Q: What are the target and the starting design?

A: The target is 5-formyltetrahydrofolate cyclo-ligase from Pseudogymnoascus, and the design is an 86-residue minibinder. All structures and outcomes here are computed, not measured.

Q: For reference, the target reads: MTPPSTSTSSSAMHPSPSLKTAKSALRKVIKARLSTLQTSSIEEQSTAVSNAIISWPKYQAAKSISVYLSMPSAELSTAAIVRDALVKGKKVFVPYLHLATERDRGQDGYLPKRCMDMVRLHGLEDFEGLENDSWGIPTVADEGVEKRERVLGGEREGQLDLMLLPGVAFQPINGGNEDGMVRRLGHGMGFYDFFIRRYRAKTKEVAGEEPLLVALALKEQVLENGDAEVPLGEHDAMLDGLVIGDGRILGKA

The starting binder reads: MSKTQEKVVSILYKLYESGKLSFNAPDYKVLYLSDEQVKEKLKNLLKKNGFDVTPEEIDEMVKLVFKLIKEDTFDEFFEEYKKKKQ

This is the structural model for those sequences.
Amino acid sequence: MTPPSTSTSSSAMHPSPSLKTAKSALRKVIKARLSTLQTSSIEEQSTAVSNAIISWPKYQAAKSISVYLSMPSAELSTAAIVRDALVKGKKVFVPYLHLATERDRGQDGYLPKRCMDMVRLHGLEDFEGLENDSWGIPTVADEGVEKRERVLGGEREGQLDLMLLPGVAFQPINGGNEDGMVRRLGHGMGFYDFFIRRYRAKTKEVAGEEPLLVALALKEQVLENGDAEVPLGEHDAMLDGLVIGDGRILGKA
Amino acid sequence: MSKTQEKVVSILYKLYESGKLSFNAPDYKVLYLSDEQVKEKLKNLLKKNGFDVTPEEIDEMVKLVFKLIKEDTFDEFFEEYKKKKQ
């Protein structure tokens, strides 16, 4: 007999003080590793990841993907993946942060000030024409965004087949074999975890299929034997796969 | 507030008020950067806008930027600052 599911876990998006401290400590360690990287290393690893993704059969078969837009020379670049996907006629969705409304409230009652949706790029010209924010990140403008297809905030035709995620640290379980999941440490805002939870709730409601959740990582963001385990709370999403700066694809490949 | 903190807040307020520093989406990606990467971006922004800061002042600025982004309180913070200066 399966016990009734409870949706009343309070503070669902607010980890305990001890968990929060452990996450912060690990973020500091990884940020220190990243602070020593040469720009050329980031570029080389970005190329390796892009080539691995573009050659990956599950990416090639995906008709609808989400992919984050990268900060130039500061993180793994996703631009080549975005361009390839658009050229191949895939639907490409990118993160869009907006003020939350009651429509965005989670099943557990959580409603942050801002939350993330994914909005569709119109095509290659649209992507290339995005203006940078003050941090140098290509950004979809608020003007006209209501004309863009949204994953959560509007009618959905076709579902995401693949989500490409960022993060601070990643840890494959069971050596990254096909049955292994991947732990992800995000930056602490919970945008992806809340998006994924809402996506899953909506998918269950319409009996849809879930996307593959796959992270892209610089080698320095991947925990090896002897490293501390990524601390995770109840609402931190586990990932299906990981593509690493040396070109490896781990997990559900 | 210390003299350092007051100068840091004053400079950030001027950049925020003038629209030269944005906390819009996807501004939260700055949380993925190291302190040194954020310092470099802020130094470039400060230079473009004619502000000089000490190493201690830039360190305080980085801490405040991370805090305001993580808490999503930059609007409230700078509106409260504006009221206190009136």
């Amino acid at each position: 007999m399966t016990p009734p599911s409870t949706s009343t876990s309070s503070s669902a998006m607010h980890p305990s003080p001890s968990l929060k401290t452990a996450k912060s400590a690990l973020r500091k360690v990884i940020k220190a590793r990243l602070s020593t990287l040469q720009t050329s290393s980031i570029e080389e690893q970005s190329t390796a990841v892009s080539n691995a993704i573009i050659s990956w059969p599950k990416y090639q078969a995906a008709k609808s993907i989400s992919v984050y837009l990268s900060m130039p020379s500061a993180e793994l670049s996703t631009a080549a993946i975005v361009r390839d996907a658009l050229v191949k006629g895939k639907k490409v969705f990118v993160p869009y942060l907006h003020l939350a409304t009651e429509r965005d409230r989670g099943q557990d009652g959580y409603l942050p000030k801002r939350c993330m949706d994914m909005v569709r790029l119109h095509g290659l010209e649209d992507f290339e024409g995005l203006e940078n924010d003050s941090w140098g990140i290509p950004t979809v403008a608020d003007e006209g965004v209501e004309k863009r297809e949204r994953v959560l905030g509007g009618e959905r035709e076709g579902q995401l087949d693949l989500m490409l995620l960022p993060g601070v640290a990643f840890q494959p379980i069971n050596g990254g074999n096909e049955d292994g999941m991947v732990r992800r440490l995000g930056h602490g805002m919970g945008f992806y975890d809340f998006f994924i939870r809402r996506y899953r709730a909506k998918t269950k409601e319409v009996a849809g299929e879930e996307p593959l959740l796959v992270a892209l990582a610089l080698k320095e963001q991947v925990l090896e034997n002897g490293d501390a385990e990524v601390p995770l709370g109840e609402h931190d999403a586990m990932l299906d796969g990981l593509v690493i700066g040396d070109g490896r694809i781990l997990g559900k490949a | 507030m210390s003299k350092t903190q007051e100068k840091v807040v004053s400079i950030l307020y001027k950049l925020y008020e003038s629209g030269k520093l944005s906390f819009n989406a996807p501004d939260y990606k700055v949380l993925y950067l190291s302190d040194e990467q954020v310092k470099e971006k802020l130094k470039n922004l400060l230079k473009k806008n004619g502000f000089d800061v000490t190493p201690e002042e830039i360190d305080e600025m980085v801490k405040l930027v991370f805090k305001l982004i993580k808490e999503d309180t930059f609007d409230e913070f700078f509106e409260e600052y504006k009221k206190k200066k009136q």

How does it sit?

A: Binder helix 2 lies against a site made mostly of loops. Its Tyr28 rests on target Leu97, Met189 and Phe191, and its Lys29 pairs with target Glu75. Binder Leu21, Val30, Val38, Lys41, Leu42 and Val65 surround target Trp135, while binder Asp72, Asp75 and Glu76 face target Lys113 and Arg114.

Q: What does the first step, Ser22Pro, do?

A: It ranks lower, so the start remains the parent sequence. Binder Ser22, in a loop, hydrogen-bonds through its backbone to target Ser134. Proline lacks a backbone NH and restricts the loop, which may matter, but the variant cannot be placed reliably.

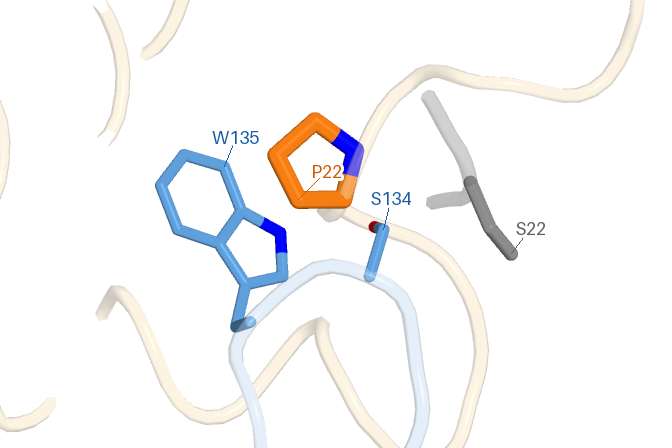
Ser22Pro, overlaid on the earlier pose near target Ser134 and Trp135, with the old side chain gray, the new one orange and target residues blue. Each close-up shows one of several predicted models, with close polar atoms joined by dashes; a bond that most other predictions lack is treated as absent in the text.

Q: And Tyr28Glu, in helix 2?

A: The modelled interaction gets stronger, and Glu28 is kept. It still lies against target Met189 and Phe191 but trades Leu97 for His187. An aromatic ring seems unnecessary here, and a long polar side chain may better suit the histidine.

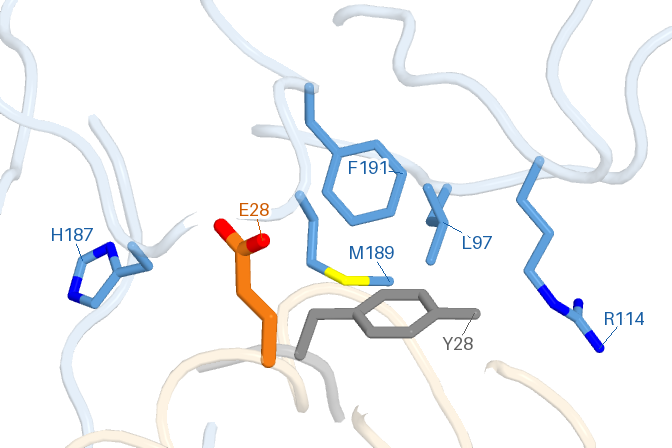
Tyr28Glu with target Leu97, His187, Met189 and Phe191.

Q: What about Lys29Glu/Lys41Glu?

A: That is a large predicted loss, with no dependable pose, and it is discarded. Binder Lys29 bonds to target Glu75 and the Leu69 backbone; binder Lys41 lies along target Met71 and Trp135, bonding to the latter's backbone. Glutamate cannot donate those hydrogen bonds and would probably repel Glu75, though neither substitution is tested alone.

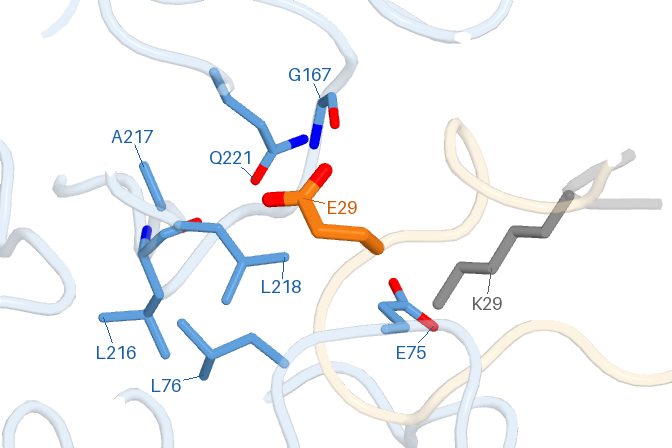
Lys29Glu, overlaid on the earlier pose near target Glu75 and Leu76.

Q: How does Ala25Gln/Pro26Asn/Asp72Asn fare?

A: It is computed to be favorable, and all three enter the parent sequence. Loop residue Ala25 merely rests on target Leu97, whereas Gln25 hydrogen-bonds to the backbones of Pro95 and Leu97. Asn26 keeps proline's contact with target Ile137 and adds bonds to Asp133 and Thr139. Asn72 gives up salt bridges to target Lys113 and Arg114. The new bonds plausibly outweigh that, but the credit belongs to the set.

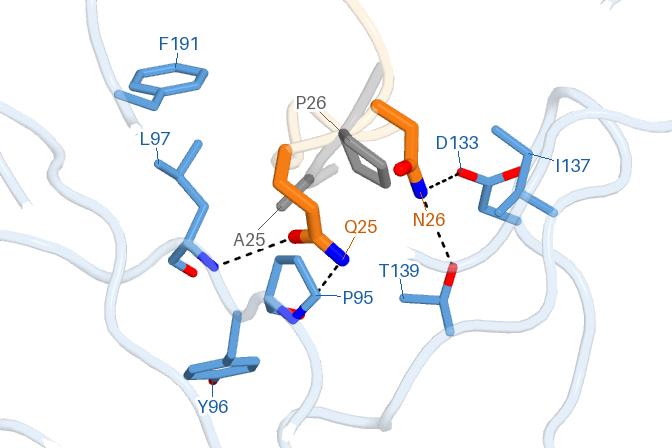
Ala25Gln/Pro26Asn with target Pro95, Leu97, Asp133, Ile137 and Thr139.

Q: What happens with Glu28Asn/Gln37Arg/Phe66His?

A: It ranks far lower and is dropped. Asn28 loses glutamate's contact with target Phe191 and the bond it now makes to the Met189 backbone. In helix 3, Arg37 bonds to the target Ser73 backbone, where glutamine only grazes Ala74. Neither residue at binder position 66 makes lasting target contact. Position 28 is a suspect, but this step cannot separate the three.

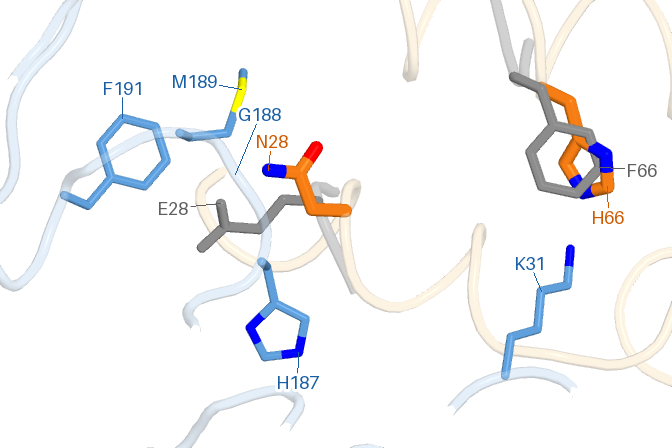
Glu28Asn/Phe66His with target His187, Met189 and Phe191.

Q: And Leu45Phe, in helix 3?

A: A predicted gain, so Phe45 stays. Leucine makes no persistent target contact, while the larger ring reaches target Ser134, probably extending the binder's cover of the loop carrying Trp135.

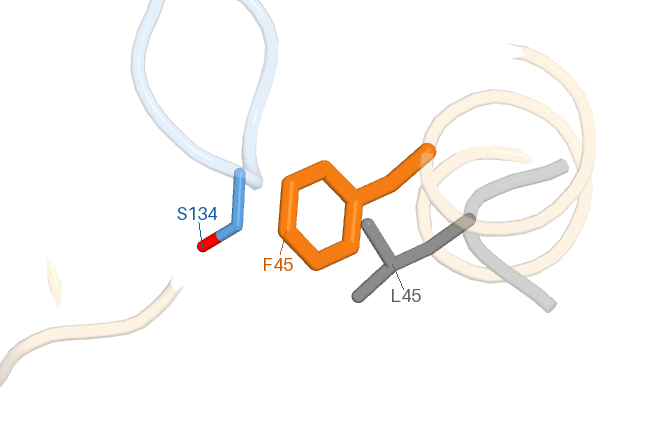
Leu45Phe with target Ser134.

Q: What does Glu28Asn do alone?

A: The modelled interaction gets much weaker, so Glu28 remains. Asparagine bonds to the target His187 backbone but again loses Phe191 and the Met189 backbone bond. Tyrosine and glutamate both reach Phe191, suggesting that asparagine is too short; losing the charge may also count.

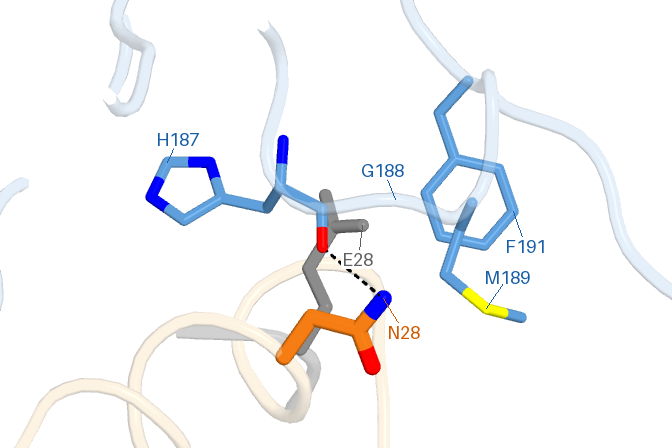
Glu28Asn with target His187, Gly188, Met189 and Phe191.

Q: What about Glu76Ala, in helix 5?

A: The ranking is essentially unchanged, and the parent sequence stands. Alanine removes a salt bridge to target Lys113 and makes no lasting contact. That pair apparently contributes little, as is common for charges exposed to water.

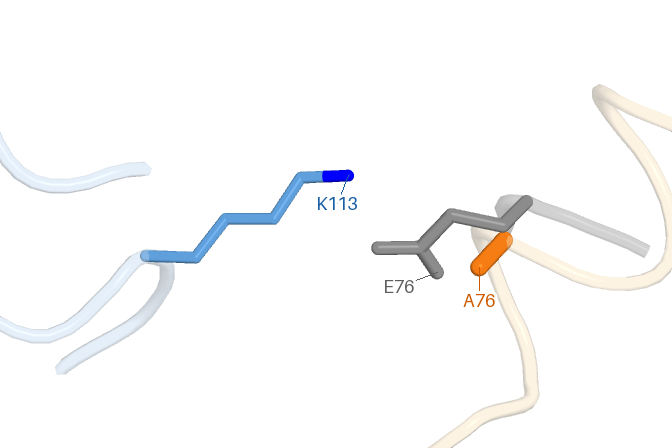
Glu76Ala with target Lys113.

Q: How does Asp27Trp/Lys41Arg turn out?

A: It ranks higher, and both are carried forward. Binder Trp27 packs against target Trp135 in place of aspartate's hydrogen bond. Arg41 keeps lysine's contacts with target Met71 and Trp135 and its bond to the Pro72 backbone, adding one to the Trp135 backbone. Aromatic packing and arginine's extra donors could both help; their shares are unknown.

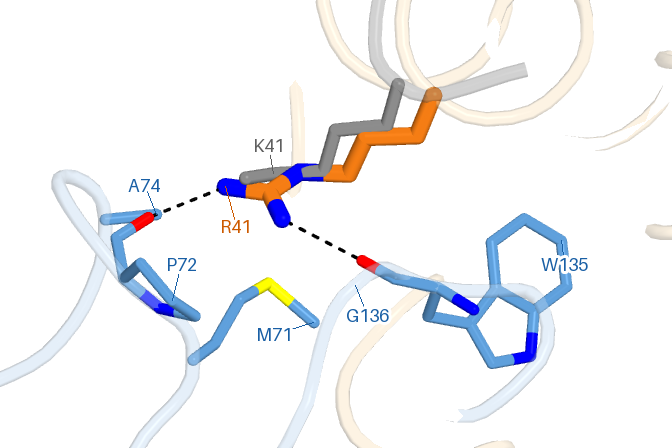
Lys41Arg with target Met71, Pro72 and Trp135.

Q: And Val30Phe/Arg41Met?

A: This is computed to be strongly unfavorable and is not kept. Phe30, in helix 2, retains valine's contact with target Trp135 and adds Met71. Met41 still touches Trp135 but loses Met71 and both backbone bonds. Those missing bonds are a plausible cause, although the bulkier Phe30 could contribute.

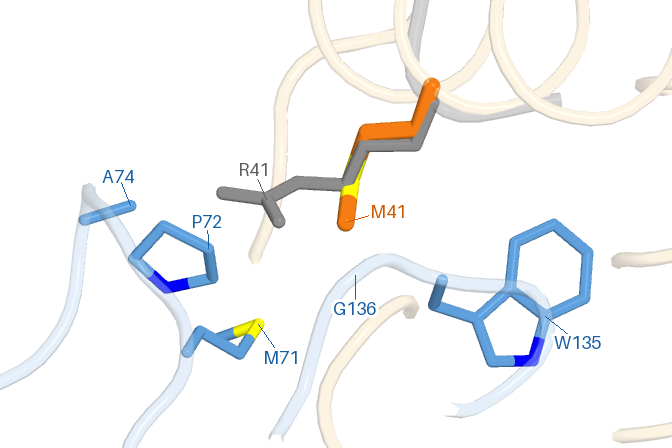
Arg41Met with target Met71, Pro72 and Trp135.

Q: What comes of Phe45Ser/Glu76Trp?

A: A large predicted loss leaves the parent sequence as it is. Ser45 touches target Ser134 and even hydrogen-bonds to it, while Trp76, like glutamate in this parent, only brushes target Lys113. Elsewhere, binder Gln25 loses both bonds to the target backbone. Removing the ring at 45 may loosen the fit, but tryptophan's part cannot be excluded.

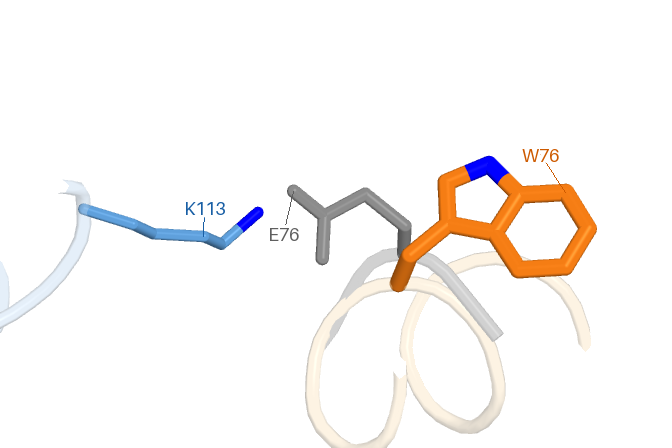
Glu76Trp with target Lys113.

Q: What about Asn26Phe/Leu33Met/Leu42Phe?

A: It ranks much lower and is set aside. The binder shifts, and Phe26 meets target Trp135 instead of bonding to Asp133 and Thr139. Loop residue Met33 keeps leucine's contact with target Met71 and adds Trp135 and a backbone bond to target Lys31. Phe42, like leucine, touches Trp135. Extra hydrophobic contact seems not to replace the polar anchoring, though no single substitution can be blamed.

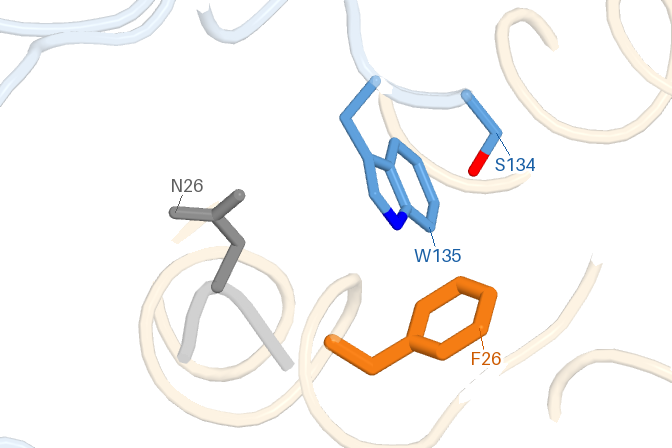
Asn26Phe near target Ser134 and Trp135, with the old binder overlaid on the new pose.

Q: And Phe23Asp, in the loop before helix 2?

A: The modelled interaction becomes far weaker, so Phe23 is retained. Its ring lies against target Leu97, Arg114 and Met189. Aspartate gains a salt bridge to Arg114 but abandons the other two, and binder Gln25 and Glu28 each lose a bond to the target backbone. The ring probably fills a hydrophobic patch and steadies its neighbors.

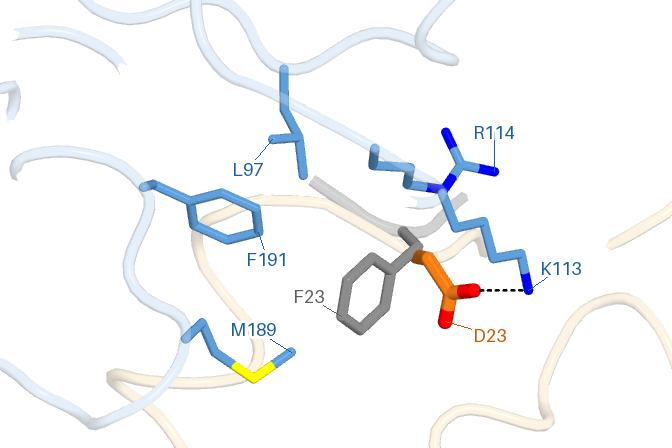
Phe23Asp with target Leu97, Arg114 and Met189.

Q: How does Arg41Met/Phe45Leu compare?

A: It is computed to be highly unfavorable and is rejected. Met41 again loses target Met71 and the bonds to the Pro72 and Trp135 backbones, while Leu45 falls short of target Ser134. Leucine already ranks below phenylalanine there, so both substitutions may contribute.

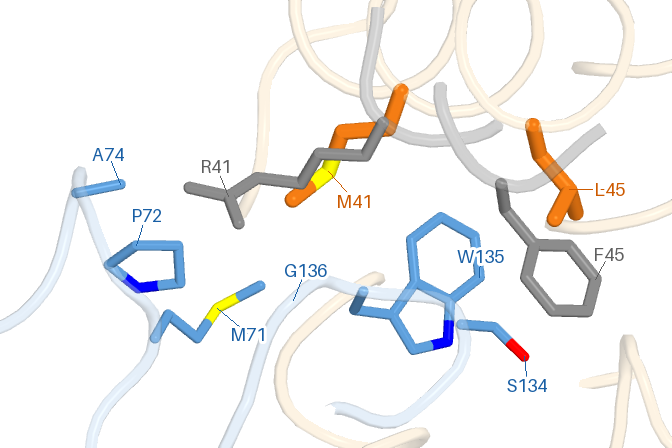
Arg41Met/Phe45Leu with target Met71, Pro72, Ser134 and Trp135.

Q: What does Asn26Leu/Val65Tyr do?

A: It brings a large predicted loss and is not adopted. The pose moves, and Leu26 only grazes target Leu97, giving up Asp133, Ile137 and Thr139. Tyr65, in helix 4, keeps valine's contact with target Trp135 and bonds to Ser134, but binder Trp27 leaves Trp135. Both hydrophobic replacements of Asn26 accompany a shift, hinting that its bonds position the binder, though neither comes alone.

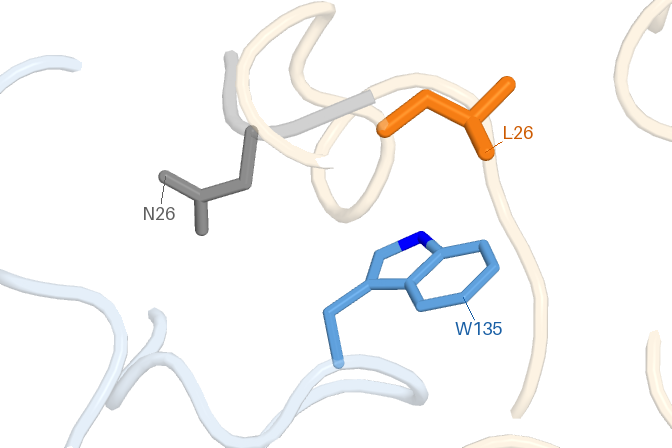
Asn26Leu near target Trp135, with the old binder overlaid on the new pose.

Q: Which design ranks highest overall?

A: The one carrying Ala25Gln/Pro26Asn/Asp27Trp/Tyr28Glu/Lys41Arg/Leu45Phe/Asp72Asn. It ranks far above the start, with a confidently predicted interface.

Its sequence is: MSKTQEKVVSILYKLYESGKLSFNQNWEKVLYLSDEQVKERLKNFLKKNGFDVTPEEIDEMVKLVFKLIKENTFDEFFEEYKKKKQ

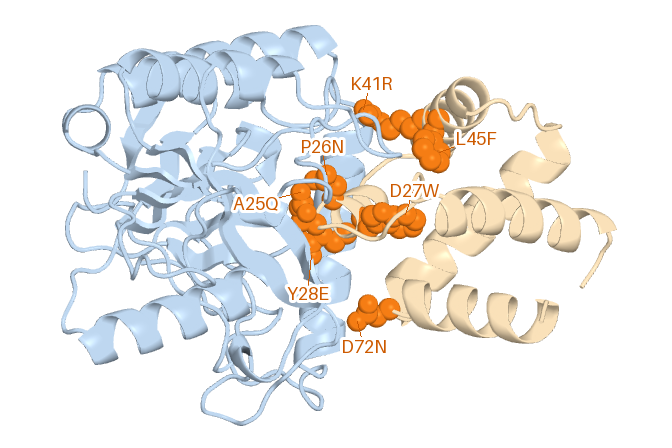
The final complex, with the target pale blue, the binder pale orange and side chains that differ from the start as orange spheres.

Q: What does this target want from a binder?

A: The predictions favor hydrophobic packing held in place by hydrogen bonds, many to the target backbone. Single substitutions give the clearest support: an aromatic ring at binder 23 against target Leu97 and Met189, glutamate at 28 reaching His187, Met189 and Phe191, and phenylalanine at 45 against Ser134.

Combined substitutions suggest polar amides at binder 25 and 26, and positive hydrogen-bond donors at 29 and 41, with Lys29 facing target Glu75 and Arg41 bonding to the Pro72 and Trp135 backbones. Binder Trp27, Val30, Leu42 and Val65 complete the enclosure of target Trp135.

The predictions disfavor proline at 22, aspartate at 23 and asparagine at 28. Less certainly, they argue against hydrophobic replacements for Asn26 or Arg41, acids at 29 and 41, and serine at 45. The salt bridge from binder 76 appears dispensable, and a new polar contact seems a poor trade when it costs established packing.